Student: The target is a glyoxalase/fosfomycin resistance/dioxygenase domain-containing protein from Pedobacter: MKAPDYYQPIMPYLVVKDAERFIDFLKDVFDADIRLIVPREDGTVMHAEAVIDKGTIMFANANENYLSFPAGMFIFSTRAIAFYDQAIAYGAKSVQEPDRREYGLSAGFEDKWGNVWWVTVPD

The starting design is a 67-residue minibinder: GSERRKITFEVTMSVDDFMAFILYLLGNYDVRSVEVGIDGNTFRVTMSYAKDDEDEIFEAIEEAQRQ

Backbone model:
């Protein structure tokens, strides 16, 4: 069986409360391409896959058997500052305002689920 | 080649078989926006796909439905 072409050797797997709102966040902040959503019988997300630029993340809704946990993500993208601005507009907390560093223009924010995202424009 | 179409179909199988089937479609064809409803062992799939893949996709769906 051939893996989907958007699969990577390593893909973060997140467990979040209210995964349906997390899908909205990914779409609105990152312009994510939601490739797959599979529900449980209770309607919560059992498994979902989203593409951001050339990277892929997977996630599921937390429940009593699989507790949520915060993740740290790093995104290297020409759209990094747009992602930051859109996240702040969506209600994220700034962790690091946009700042020129030796490795590129960088920013950071914490989303509603407690994940921290660092974003950097490539030089 | 970039014309896209949509389909909704149902298959009845175990969750493990369903996940293998969906991954097969995603890996072999230009399939996107896969949303799934579940009722017991019946999965209702809505997805978009490239028109050029239509005949092979329909064959795969028919085979999965004969399961």
């Amino acid at each position: 069986m051939k893996a989907p072409d958007y699969y990577q050797p390593i893909m973060p797997y997140l467990v979040v409360k209210d995964a349906e709102r997390f899908i909205d966040f990914l779409k609105d902040v990152f312009d994510a391409d939601i490739r797959l959503i599979v529900p449980r019988e209770d309607g919560t997300v059992m498994h979902a896959e989203a593409v951001i630029d050339k990277g892929t993340i997977m996630f599921a809704n937390a429940n009593e058997n699989y507790l949520s946990f915060p993740a740290g993500m790093f995104i290297f993208s020409t759209r990094a500052i747009a992602f930051y601005d859109q996240a702040i507009a969506y209600g994220a907390k700034s962790v690091q305002e946009p700042d020129r560093r030796e490795y590129g223009l960088s920013a950071g924010f914490e989303d509603k689920w407690g994940n921290v995202w660092w974003v950097t424009v490539p030089d | 080649g970039s014309e896209r179409r949509k389909i909704t179909f149902e298959v009845t199988m175990s969750v493990d078989d369903f996940m293998a089937f969906i991954l097969y479609l995603l890996g072999n064809y230009d399939v996107r926006s896969v949303e799934v409803g579940i009722d017991g062992n019946t999965f209702r799939v809505t997805m978009s796909y490239a028109k050029d893949d239509e005949d092979e996709i329909f064959e795969a769906i028919e085979e999965a439905q004969r399961q």

Where do they meet?

Tutor: The binder's second strand pairs with a target strand, with binder V34 and V36 making backbone hydrogen bonds along target R35 to I37. The binder's first helix rests on target L36, V38 and M46 and reaches M1 and P4 at the target's N-terminus. All structures and binding changes here are computed by a model, not measured.

Student: Binder L26, in that helix, sits against target P4. Does the swap L26R enhance predicted binding?

Tutor: No, it is greatly diminished, and no reliable bound arrangement emerges. A charged side chain probably suits the nonpolar proline ring less well than leucine does. The starting design remains the current lead.

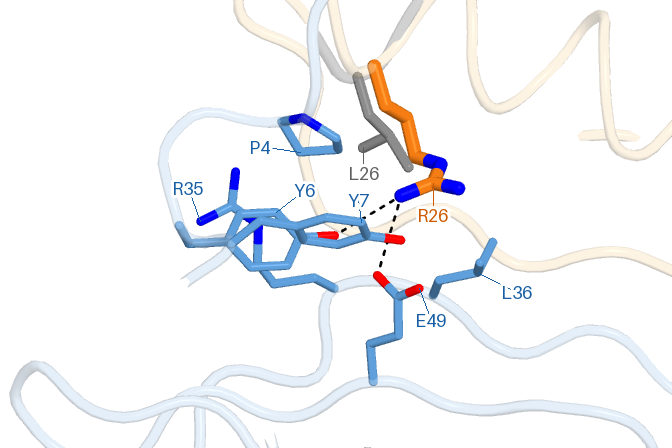
L26R, with the old side chain gray, the new one orange, and target P4, Y6, Y7, R35, L36 and E49 blue. The close-ups each come from a single predicted structure, whose polar contacts are dashed; the text goes by what most predictions agree on, which may be fewer bonds.

Student: Binder M19 lies on target V38 and M46, while loop residue V31 grazes target R35. True or false: M19W/L26H/V31Q would boost predicted affinity.

Tutor: False; it drops sharply, and the binder's placement becomes uncertain. Two nonpolar contacts change together, so no single swap takes the blame.

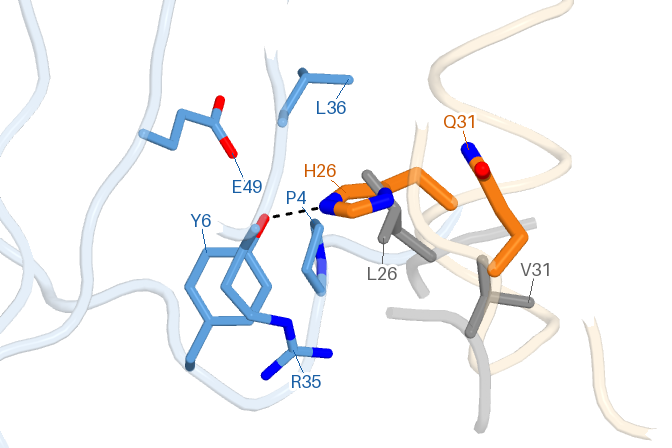
L26H and V31Q beside target P4, Y6, R35, L36 and E49.

Student: F18, in the binder's first helix, only brushes target V38. Is F18V predicted to strengthen or weaken binding?

Tutor: To weaken it, leaving no dependable docking. So faint a contact hardly explains that; perhaps the ring supports the binder's own fold.

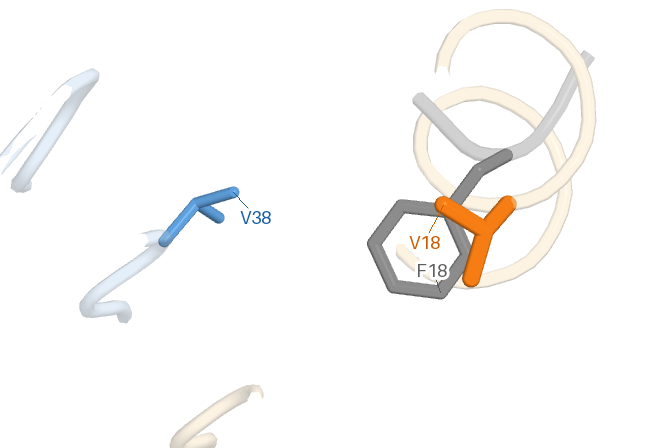
F18V near target V38.

Student: Binder D17 and K51, one in each helix, have no lasting target contact. Would D17K/L26R/K51E likely compromise the binder's hold?

Tutor: Yes, the modelled hold loosens, with no settled complex. The loss is milder than for L26R alone, which the contacts don't explain.

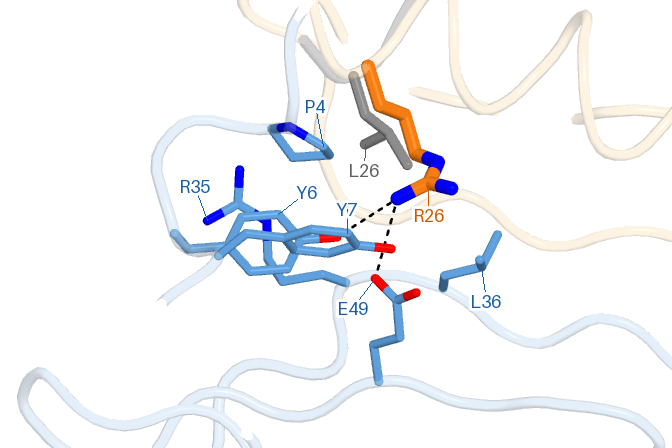
L26R, from D17K/L26R/K51E, among target P4, Y6, Y7, L36 and E49.

Student: L26W keeps a hydrophobic residue next to target P4. Is it tolerated without loss of predicted affinity?

Tutor: No, much is lost, and the binder has no clear placement. Hydrophobicity alone seems insufficient; tryptophan may be too bulky.

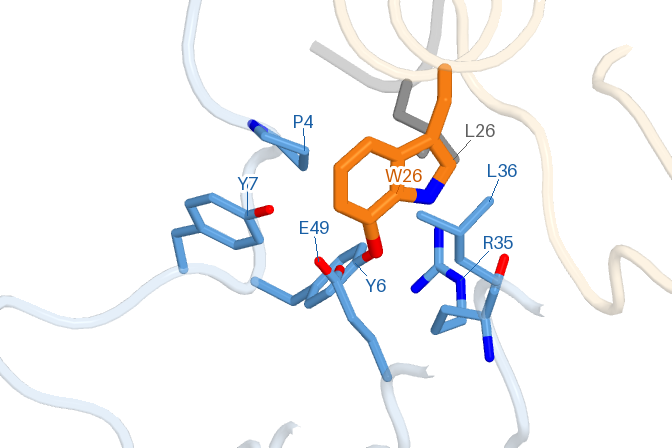
L26W with target P4, Y6, Y7, R35, L36 and E49.

Student: Binder V36 bonds to the backbone of target I37 and lies against target V38 and P39. Is modelled binding enhanced by V36I?

Tutor: No, it falls steeply, and the complex becomes uncertain. Isoleucine adds just one carbon, suggesting little spare room where the strands pair.

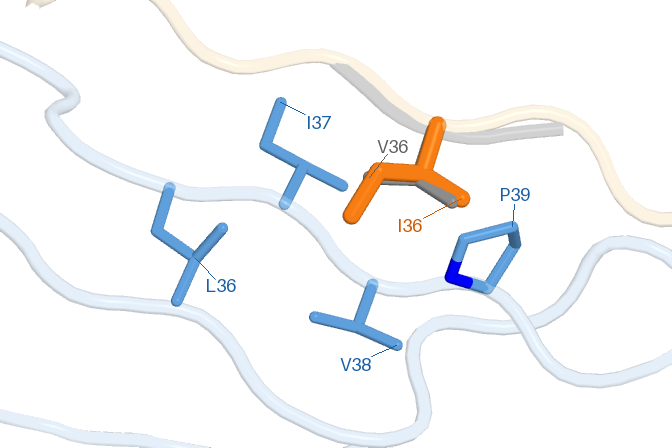
V36I along target L36, I37, V38 and P39.

Student: Binder Y24 touches target M1, and binder R32, in a loop, lies against the like-charged target R35. True or false: F18Q/Y24I/R32M would raise computed affinity.

Tutor: False; it goes far down, without a trustworthy bound structure. Any relief from charge repulsion may be outweighed by losing two aromatic rings from the helix.

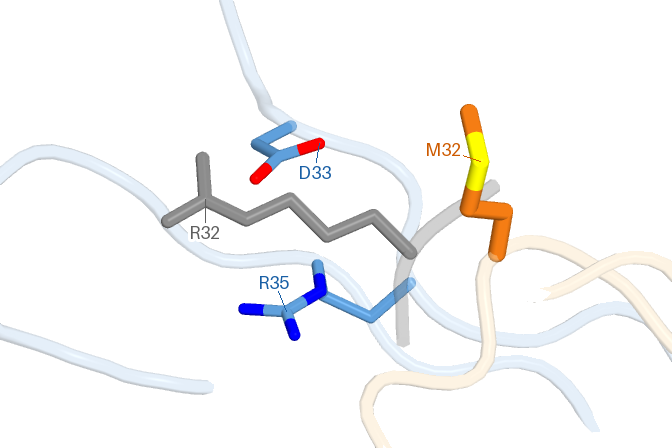
R32M near target D33 and R35.

Student: Binder G27 skims target K2, A3 and P4, and binder S33 skims target I34 and R35. Binder V34 pairs with the target strand and contacts its L36. Which way is G27E/S33Y/V34H predicted to move binding?

Tutor: Much weaker, with no convincing docking. All three residues grow, so crowding is plausible, as is a poor match between polar histidine and target L36.

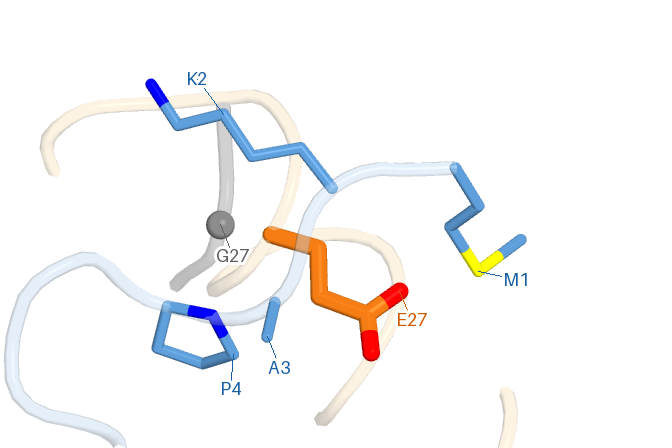
G27E beside target M1, K2, A3 and P4.

Student: Would L26E, putting a negative charge by target P4, be expected to compromise the hold?

Tutor: Yes, severely, and the model cannot place the binder reliably. Both charges fare badly here, which points to a need for nonpolar packing.

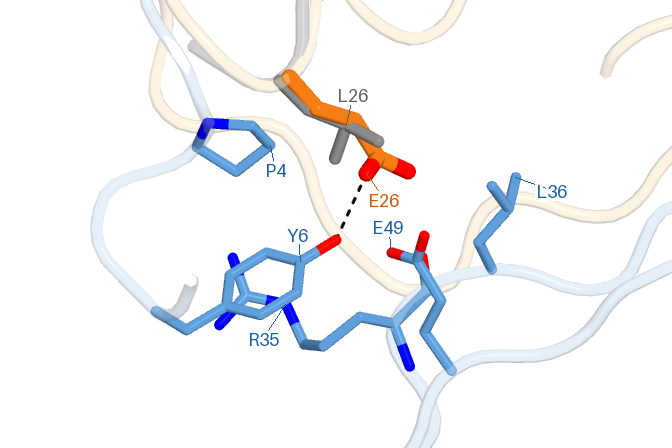
L26E among target P4, Y6, R35, L36 and E49.

Student: Binder L23 lightly contacts the target's N-terminal stretch and E49. Is L23V/L26T/R32E, also altering the contacts with target P4 and R35, tolerated?

Tutor: No, predicted affinity falls heavily, and no clear complex forms. Glutamate could attract target R35, but valine and threonine are shorter than leucine and less suited to helices, which may matter more.

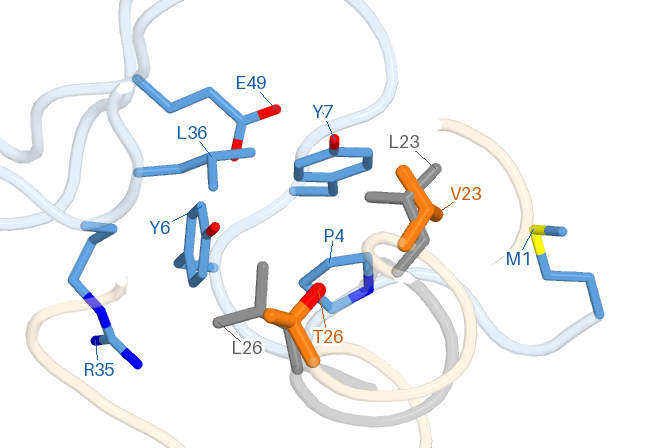
L23V and L26T with target M1, P4, Y6, Y7, L36 and E49.

Student: A20, in the binder's first helix, just reaches target M1. Does A20S enhance predicted binding?

Tutor: No, it is essentially unaltered. Serine grazes target M1 too, so the position seems peripheral, although binder I22 loses its contact with target L36. The swap is not kept.

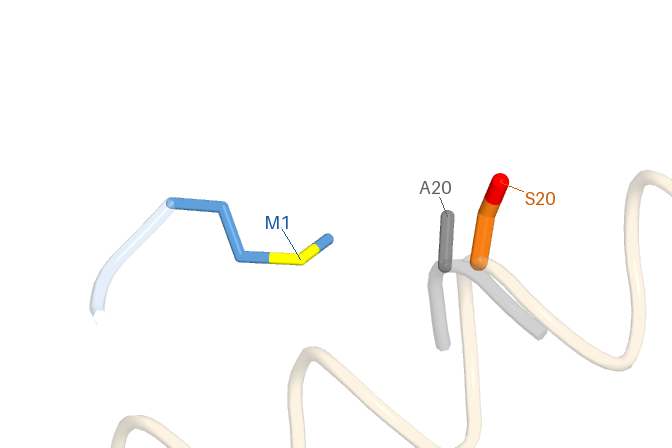
A20S near target M1.

Student: Binder E35, in the pairing strand, has a glancing contact with target I37. True or false: E35R would boost predicted affinity.

Tutor: True, it goes up. The arginine lies across target I34 and I37 and hydrogen-bonds to the backbone of I34. Its long stem probably covers those nonpolar side chains while its tip donates a bond that glutamate cannot. This design becomes the current lead.

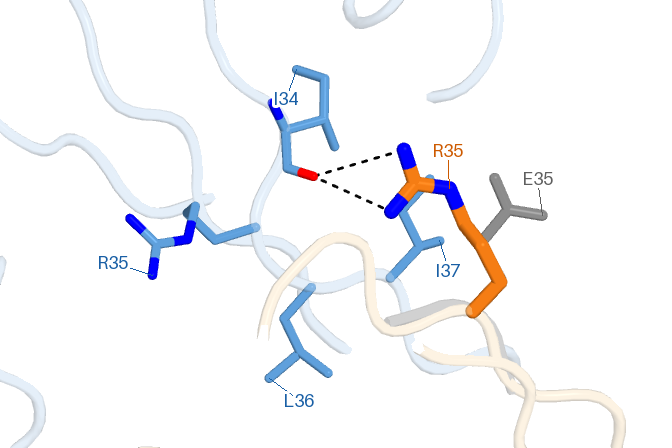
E35R along target I34, R35, L36 and I37.

Student: On this new background, is L26R, replacing the leucine on target P4, predicted to strengthen or weaken binding?

Tutor: To weaken it greatly, again without a reliable placement. The added strand contacts apparently cannot make up for that leucine.

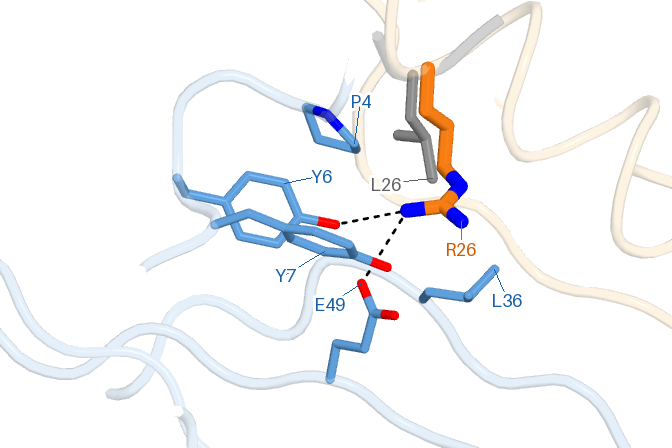
L26R on the E35R background, with target P4, Y6, Y7, L36 and E49.

Student: Binder V15 rests on target M46, while binder G27 and S33 only skim the target. Would V15L/G27A/S33K likely compromise the hold?

Tutor: Unlikely; the modelled hold tightens. Binder A27 nestles against target K2, A3 and P4, with a backbone hydrogen bond to K2. Binder L15 still meets target M46, binder K33 stays marginal, and binder R32 gains a salt bridge to target D33. Alanine may fill a small gap and steady the helix, though its share isn't isolated. All three swaps join the current lead.

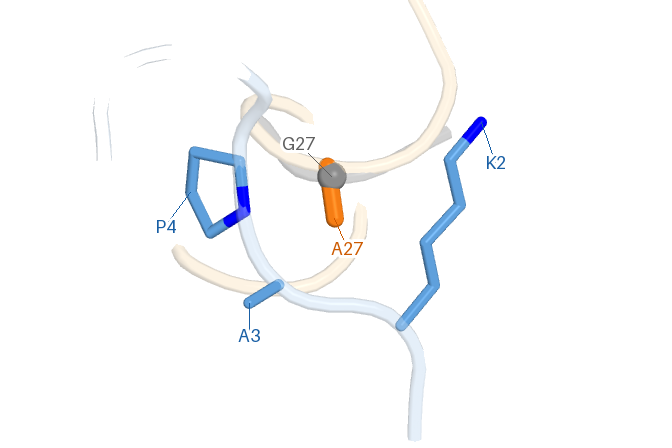
G27A beside target K2, A3 and P4.

Student: Binder L26 still sits on target P4, now with alanine next door. Is L26R tolerated here?

Tutor: No, predicted affinity is lost. The arginine does contact target P4, hydrogen-bond to target Y6 and form a salt bridge with target E49. However, binder I22 leaves target L36, and binder R32 loses its bridge to target D33. The new polar bonds may not repay the disturbed packing and the cost of shedding water. Leucine stays.

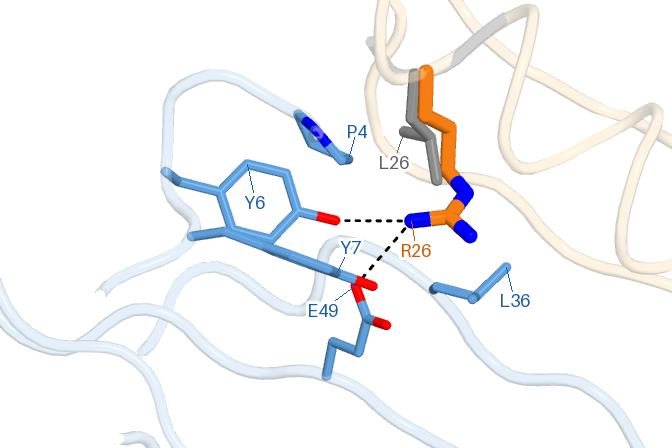
L26R on the background containing A27, with target P4, Y6, Y7, L36 and E49.

Student: Binder I38, further along the pairing strand, leans on target P39. Is computed binding enhanced by I38R?

Tutor: Yes, enhanced. The arginine lies against target E41 instead and forms a salt bridge with it. Pairing with this acidic loop residue probably supplies the gain, even though the bridge from binder R32 to target D33 disappears. This is now the current lead.

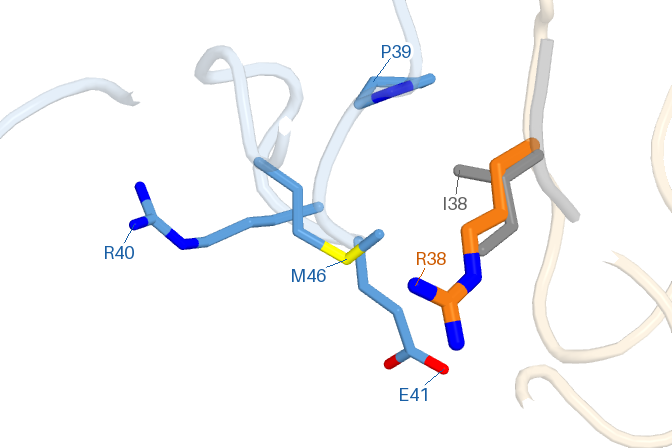
I38R near target P39, R40, E41 and M46.

Student: Binder M19 covers target V38 and M46, binder R32 adjoins target R35, and binder V34 meets target L36. True or false: M19L/R32E/V34W would lift predicted affinity.

Tutor: False; it plunges, and the docking is unresolved. Tryptophan may obstruct the strand pairing, but either other swap could contribute.

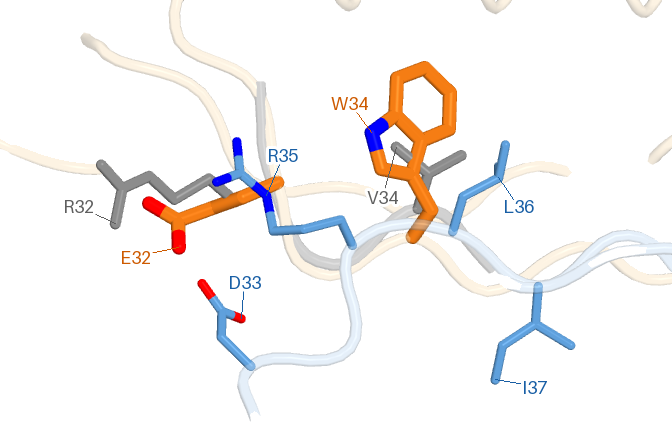
V34W and R32E with target D33, R35, L36 and I37.

Student: Binder A27 fits against target K2, A3 and P4, binder R35 spans target I34 and I37, and binder G40, in a loop, brushes target E41. Is A27F/R35V/G40H predicted to strengthen or weaken binding?

Tutor: To weaken it greatly. Phenylalanine touches the same residues but lacks the hydrogen bond to target K2, and binder L23 loses a contact with target Y7. Valine gives up the bond to target I34 and scarcely reaches I37, while histidine stays marginal. Losing the arginine and wedging a ring against the target's N-terminus may both hurt.

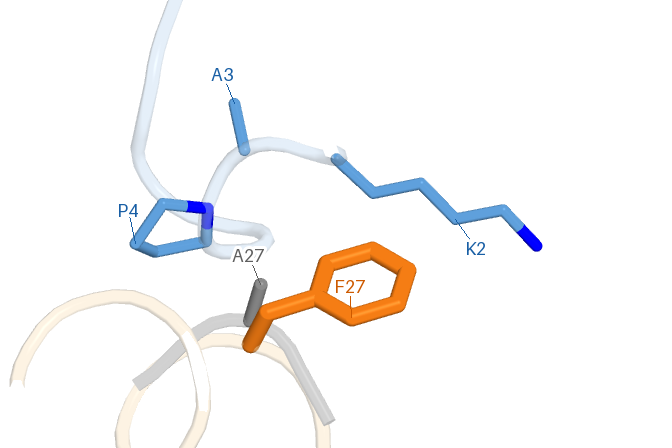
A27F against target K2, A3 and P4.

Student: Which design is best overall?

Tutor: The one carrying V15L/G27A/S33K/E35R/I38R, predicted with a confident interface to bind far better than the start: GSERRKITFEVTMSLDDFMAFILYLLANYDVRKVRVGRDGNTFRVTMSYAKDDEDEIFEAIEEAQRQ

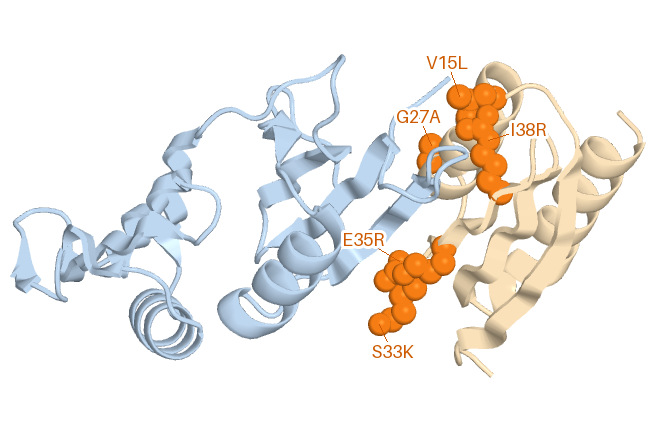
The whole final complex, with the target pale blue, the binder pale orange, and side chains that differ from the start as orange spheres.

Student: So what does this target want from a binder?

Tutor: The predictions favor a paired strand beside a nonpolar helix face. On the binder's strand, that means compact valines at 34 and 36, an arginine at 35 reaching over target I34 and I37, and another at 38 pairing with target E41.

On the binder's helix, the favored design has L15, M19 and I22 covering target M46, V38 and L36, and L23, L26 and a small A27 meeting the target's N-terminal loop. Support for L15 and A27 comes only from combined swaps.

The predictions disfavor charge or a bulky ring at binder position 26, even slight enlargement at 36, and trading F18 for valine. Large rings at 27 and 34 also look risky, though they appear only alongside other swaps.